Mutating a nanobody against a bacterial nucleotidyltransferase domain

The target is a bacterial nucleotidyltransferase domain-containing protein.

Target sequence: MTGVVVKSVDEAAVHRAMDAYAARLLAAHPAVEEIVVFGSFAEGNWAPGSDLDVFVVLSHSPKPVRDRIPDLLPGAFPVGVDLFPFTREEVSARIPSPLLDAVARSRWRYSRGSRSDGRRADRPPPSLLR

Starting nanobody, numbered sequentially along the chain: QVQLVESGGGLVQTGDSLRLSCAASGRISSRSILGWFRQAPGKERELVAAIHWSKGWTYYADFAKGRFTISRDNAKNMLYLRMSSLKPEDTAVYYCAADTDFYGPFSEGGYDYWGQGTQVTVSS

This is the structural model for those sequences.
Amino acid sequence: MTGVVVKSVDEAAVHRAMDAYAARLLAAHPAVEEIVVFGSFAEGNWAPGSDLDVFVVLSHSPKPVRDRIPDLLPGAFPVGVDLFPFTREEVSARIPSPLLDAVARSRWRYSRGSRSDGRRADRPPPSLLR
Amino acid sequence: QVQLVESGGGLVQTGDSLRLSCAASGRISSRSILGWFRQAPGKERELVAAIHWSKGWTYYADFAKGRFTISRDNAKNMLYLRMSSLKPEDTAVYYCAADTDFYGPFSEGGYDYWGQGTQVTVSS
């Protein structure tokens, strides 16, 4: 049995792409309040073919959730992106779910106006610096 | 378009284990969440556990943590609930349910498809 798989993109490239993507989202969409990368990439147990799971907290939206996705997706990106764009009200009203639990566990976050001095407030840099 | 059929319920004694199965027919989207709910007589239906169909993320109600395990087999379109250390208060009809339009409204349940239910009775 072999678990070694040659990857077409490295984790550092994914992190850099996500940082740039988060910055573009925050700059282009005033309703975006917080962005959370969750799931296998955030937990370090991703496999070849895994998508980057990205939860976007919006202050409001006039669209149903499904219709929000095209405007928020990145262009070129090193891996597939699964996007979950919900308003804060929708998140607060949702019954407990496995998706929201995964989001709650993640330390990989971007927020408007809470940028710390080159680091996330309570999190060390991603392990990709090793 | 999705049909859900539970099986595995029955009468057991306090402390016993029981495994419920749910056979799904039809196409289950990779974004679906499948779950087990239960309803005791005179009580509101409550979520027991749920799993994201493709990602395998799980959620457990507090009363289920440490005693119940949800799992799925995507290839066979099966959802399972293994219940151990059963108590009389676990007596209920157990329902398999699917939220196949995950991006839909966040109503109570939010689940579009429901099975018929299977009775679990735990005697003291």

Every structure and binding outcome here comes from computational prediction rather than measurement.

The first candidate puts glutamine in place of Ala50, a binder residue in CDR2 that rests against the target's Pro98. Its predicted effect is to reduce binding sharply relative to the starting design, which remains the reference, the best design so far. No reliable pose emerges, perhaps because the space beside the proline cannot hold a longer side chain.

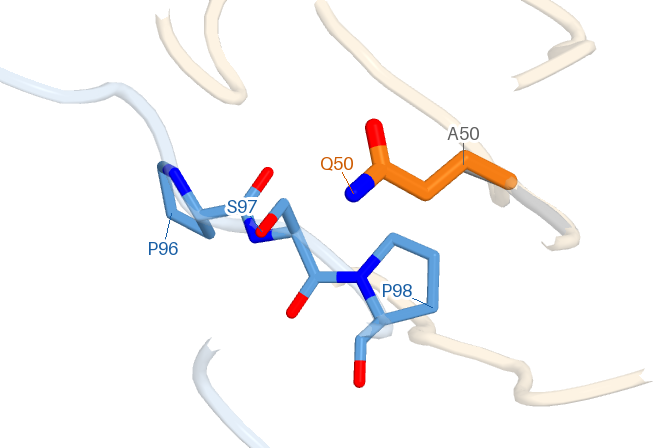
Glutamine in place of Ala50, overlaid on the earlier pose near target Pro96, Ser97 and Pro98, with the old side chain gray, the new one orange and target residues blue. Here and below, any dashes link polar atoms that lie close in one sampled model; some don't hold up in repeat predictions, and the text doesn't count them.

Next comes glutamate in place of the binder's Asp101, which forms a salt bridge from CDR3 to target Arg66. This mutation greatly weakens predicted binding and is dropped. The model cannot place the binder with confidence. Since the charge is unchanged, the extra length is the likely problem.

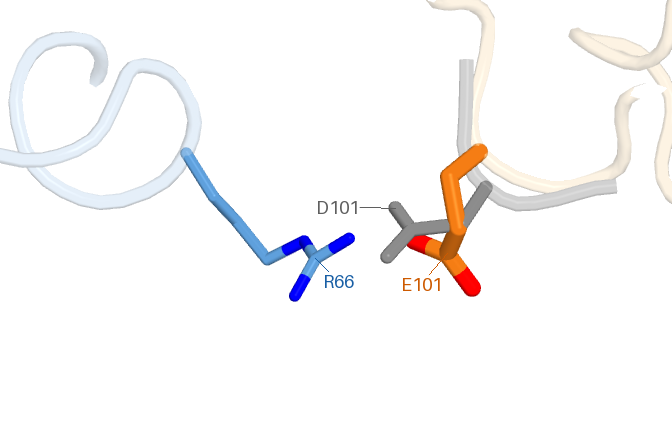
Glutamate in place of Asp101, overlaid on the earlier pose beside target Arg66.

Another CDR3 candidate has tryptophan in place of Tyr103, which packs against target Val65, Ile69, Phe84 and Phe86 and hydrogen-bonds to the backbone of Leu83. This binder underperforms the reference in prediction and is set aside. Its pose is uncertain, but the larger ring system may fit this hydrophobic patch poorly, and it lacks tyrosine's hydroxyl.

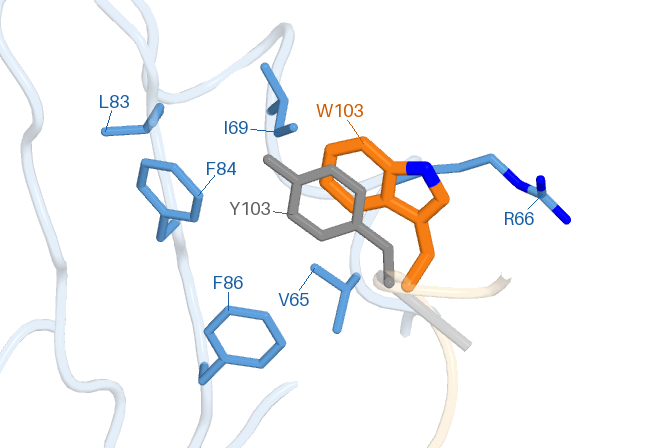
Tryptophan in place of Tyr103, among target Val65, Ile69, Leu83, Phe84 and Phe86.

Back in CDR2, histidine goes in place of Thr58, which only grazes target Pro98 and Asp101. The mutation is predicted to be detrimental to binding, so the reference stands. No dependable pose results, and the threonine's slight contacts do not explain the loss.

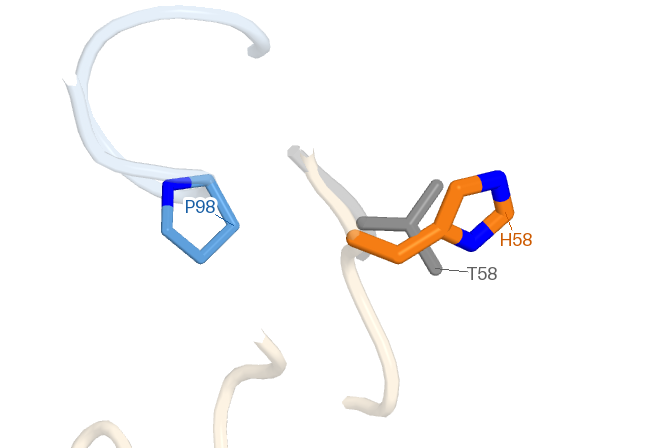
Histidine in place of Thr58, near target Pro98.

One candidate combines asparagine in place of His52 with histidine in place of Trp57. The binder's His52 just brushes target Pro98, while Trp57 spreads across target Phe38, Gly39, Asp53, Pro98, Leu99 and Ala102. In the modelled complex, this variant is predicted to bind far less favorably than the reference, and both mutations are discarded. There is no trustworthy pose. Losing the broad tryptophan ring is a plausible cause, though this pair cannot separate the two effects.

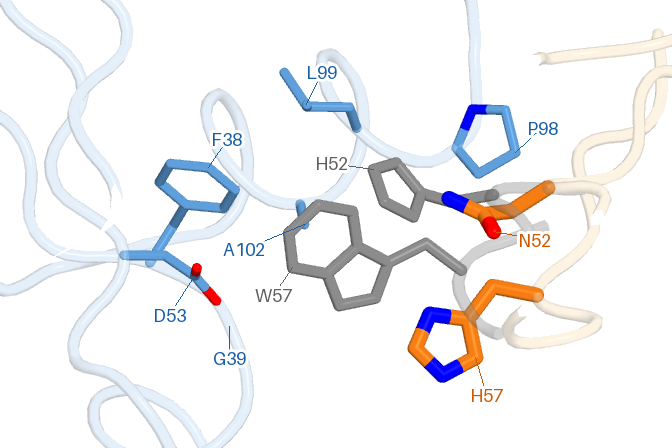
Asparagine in place of His52 and histidine in place of Trp57, with target Phe38, Asp53, Pro98 and Leu99.

Now asparagine goes in place of Phe106, a CDR3 residue lying against target Phe86, Glu90 and Arg94. The predicted effect is to improve binding, and this candidate becomes the reference. Asn106 still packs against Arg94 and hydrogen-bonds to the backbone of target Ala93. That bond may more than repay the lost ring contacts on this partly polar surface.

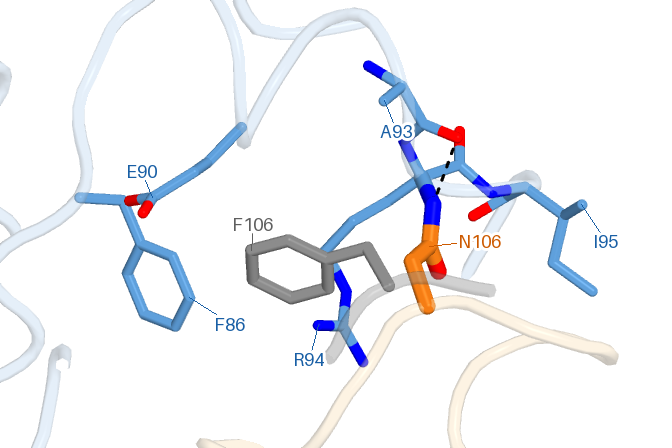
Asparagine in place of Phe106, near target Phe86, Glu90, Ala93 and Arg94.

The following candidate carries histidine in place of Trp57 as its only new mutation. In the current reference, this tryptophan covers target Phe38, Gly39, Pro98, Leu99 and Ala102. The mutation severely weakens predicted binding and is not kept. Again the pose is unresolved. Histidine alone is thus enough for a large loss, probably because its small, polar ring cannot cover so much nonpolar surface.

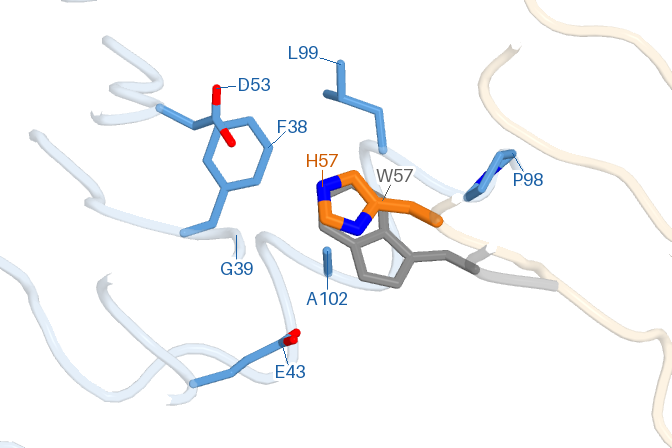
Histidine in place of Trp57, facing target Phe38, Gly39, Pro98, Leu99 and Ala102.

Then comes leucine in place of the binder's Tyr103, which now touches target Val65, Arg66, Ile69, Phe84 and Phe86 and still bonds to the Leu83 backbone. This binder is predicted to fall far short of the reference and is dropped. No convincing pose appears. Hydrophobicity alone seems insufficient, as leucine lacks tyrosine's reach, flat ring and hydroxyl.

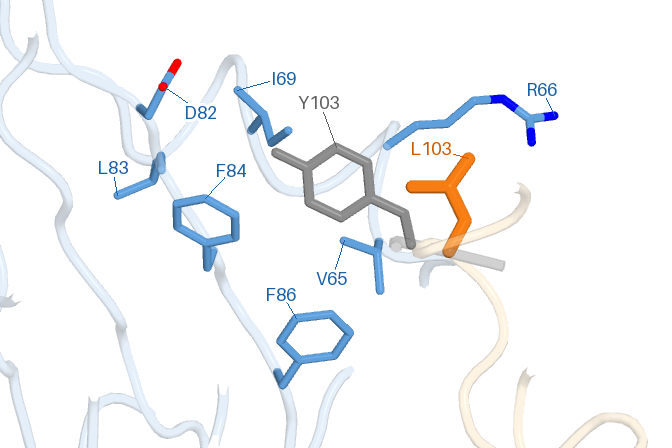
Leucine in place of Tyr103, among target Val65, Arg66, Ile69, Phe84 and Phe86.

In CDR2, phenylalanine goes in place of His52, which has only a glancing contact with target Pro98. The mutation is expected to be beneficial for binding and joins Asn106 in the new reference. Phe52 packs against target Pro98 and Leu99, suggesting that a nonpolar ring fills this spot better. Elsewhere, binder Lys55 gains a salt bridge to target Asp82 and binder Trp57 regains contact with target Asp53, while binder Phe102 loses target Phe84.

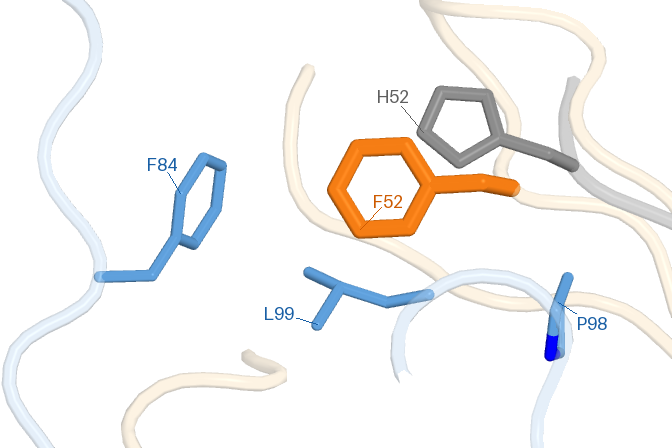
Phenylalanine in place of His52, beside target Phe84, Pro98 and Leu99.

A CDR3 candidate pairs isoleucine in place of Phe102 with phenylalanine in place of Asn106. Phe102 packs against target Phe86, Arg94, Leu99 and Leu100 and hydrogen-bonds through its backbone to Arg94, while Asn106 bonds to the backbone of target Ala93. This variant is predicted to bind more favorably than the reference and replaces it.

Ile102 settles against target Phe84, and the restored Phe106 again meets target Phe86, Glu90 and Arg94. Binder Tyr103 loses its contact with Phe84, and binder Gly104 its backbone hydrogen bond to Arg94. Neither mutation can take the credit alone. One reading is that a smaller residue at 102 leaves room for a ring at 106, so the preference there depends on its neighbors.

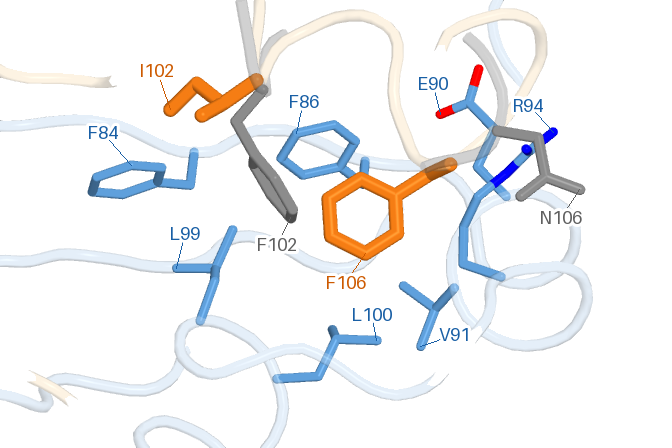
Isoleucine in place of Phe102 and phenylalanine in place of Asn106, with target Phe84, Phe86, Glu90 and Arg94.

Next is isoleucine in place of the binder's Tyr103, now packed against target Val65, Arg66, Ile69 and Phe86. The expected effect is to reduce binding, so tyrosine stays. Ile103 keeps Val65 and Arg66 but loses Ile69 and Phe86. Together with the leucine and tryptophan results, this suggests a patch suited to tyrosine's size and shape.

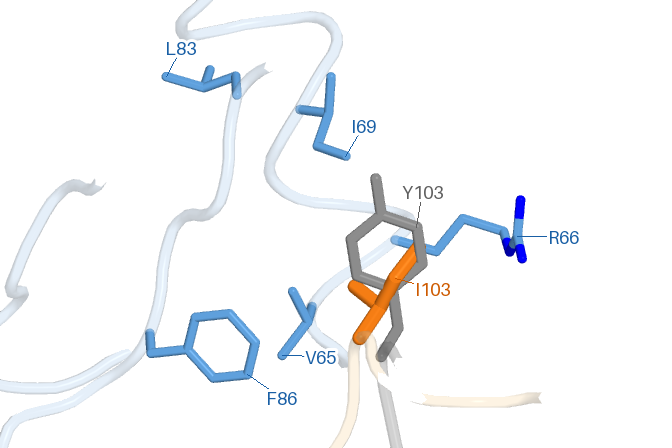
Isoleucine in place of Tyr103, near target Val65, Arg66, Ile69 and Phe86.

Another candidate has asparagine in place of the binder's Asp101, the salt-bridge partner of target Arg66. This leaves predicted binding about as it is, and the reference is unchanged. Asn101 makes only faint contact with the arginine, so the salt bridge appears dispensable. Given the earlier glutamate result, length may matter more here than charge.

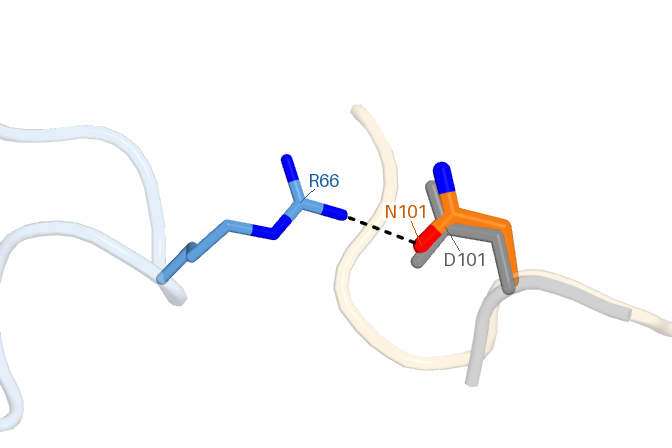
Asparagine in place of Asp101, beside target Arg66.

Tyrosine in place of Trp57 is then combined with arginine in place of Pro105. The binder's tryptophan spans target Phe38, Gly39, Asp53, Pro98, Leu99 and Ala102, whereas its proline has no lasting target contact. This binder underperforms the reference in prediction, and neither mutation is kept. Tyr57 hydrogen-bonds to Asp53 and retains the other contacts except Leu99, while binder Lys55 gains packing against Asp53. Arg105 finds no stable partner. Either the smaller ring or a CDR3 loosened by losing proline could be responsible.

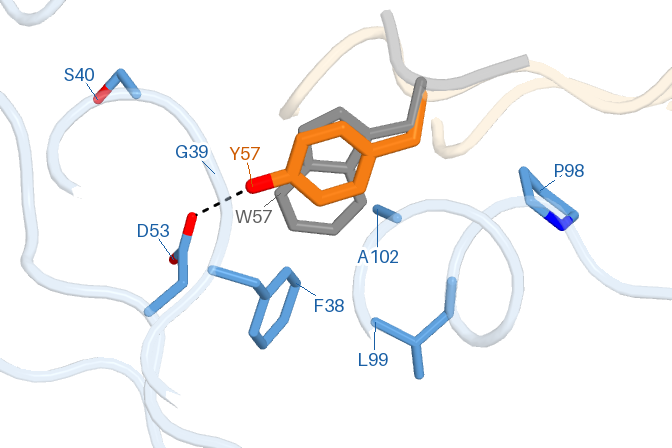
Tyrosine in place of Trp57, with target Phe38, Gly39, Asp53, Pro98, Leu99 and Ala102.

The next candidate puts tyrosine in place of the binder's Ala50, which still sits against target Pro98. This is predicted to be highly detrimental to binding, and alanine stays. The model finds no credible pose. As with glutamine, crowding is the probable reason.

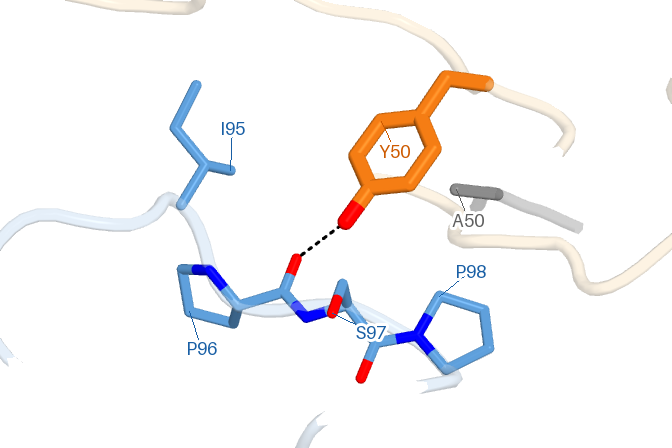
Tyrosine in place of Ala50, near target Ile95, Pro96, Ser97 and Pro98.

Lysine in place of Ile33, in CDR1, comes together with threonine in place of Ile102. These binder isoleucines contact target Pro98 and Phe84, respectively. The variant is computed to bind much less favorably than the reference and is discarded. Its placement is uncertain. Both mutations bring polar groups to nonpolar contacts, and either or both could account for the loss.

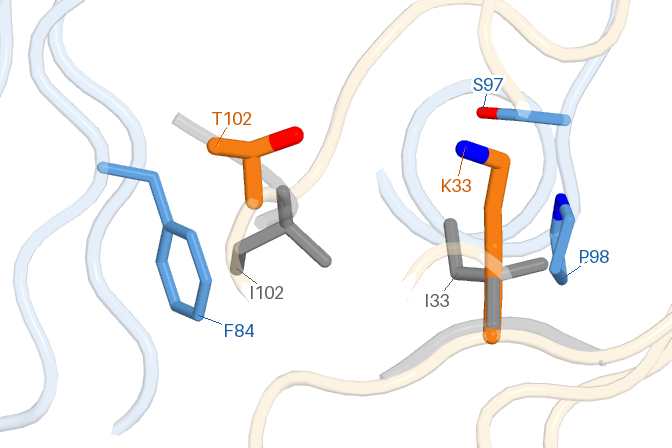
Lysine in place of Ile33 and threonine in place of Ile102, overlaid on the earlier pose near target Phe84, Ser97 and Pro98.

In CDR3, glutamate goes in place of Ser107, which makes no persistent contact with the target. The predicted effect on binding is essentially nothing, and the reference stands. Glu107 also stays clear of the target, which probably explains why the added charge is tolerated.

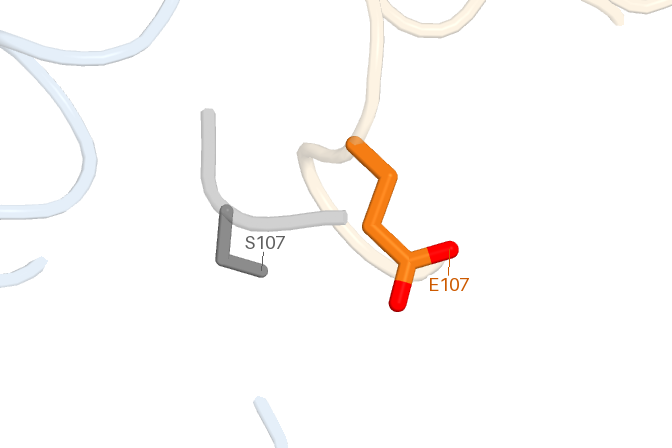
Glutamate in place of Ser107, with the old binder overlaid on the new pose and no target residue close enough to draw.

The best design overall carries phenylalanine in place of His52 and isoleucine in place of Phe102, with position 106 back at its original phenylalanine. It is predicted to bind far better than the start, through a confidently modelled interface.

Final sequence: QVQLVESGGGLVQTGDSLRLSCAASGRISSRSILGWFRQAPGKERELVAAIFWSKGWTYYADFAKGRFTISRDNAKNMLYLRMSSLKPEDTAVYYCAADTDIYGPFSEGGYDYWGQGTQVTVSS

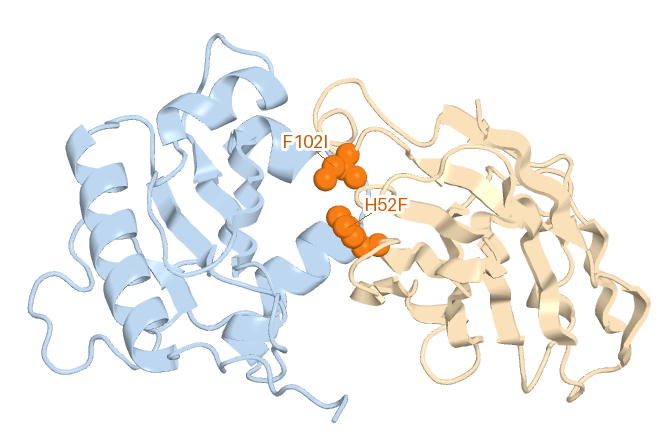
The whole final complex, with the target pale blue, the binder pale orange and side chains that differ from the start as orange spheres.

The predictions favor a binder that covers two largely nonpolar regions of this target. Around target Pro98 and Leu99, they favor a small residue at binder position 50, a nonpolar ring at 52 and tryptophan at 57, with Ile33 and Tyr59 also packing against the proline. Around target Phe84 and Phe86, they favor Ile102 paired with Phe106, plus Tyr103 reaching across to target Val65 and Ile69. Binder framework residues Phe37 and Leu47, along with Tyr111, add packing against target Ile95 and Pro96.

Binder Arg31 and Lys55 form modelled salt bridges with target Asp82, and Lys55 also with Asp53, though neither binder residue is varied here. Position 101 accepts a short side chain, aspartate or asparagine, and 107 tolerates a negative charge. The predictions argue against bulk at 50, histidine at 57 or 58, glutamate at 101, aliphatic residues or tryptophan at 103, and making 33 and 102 polar together.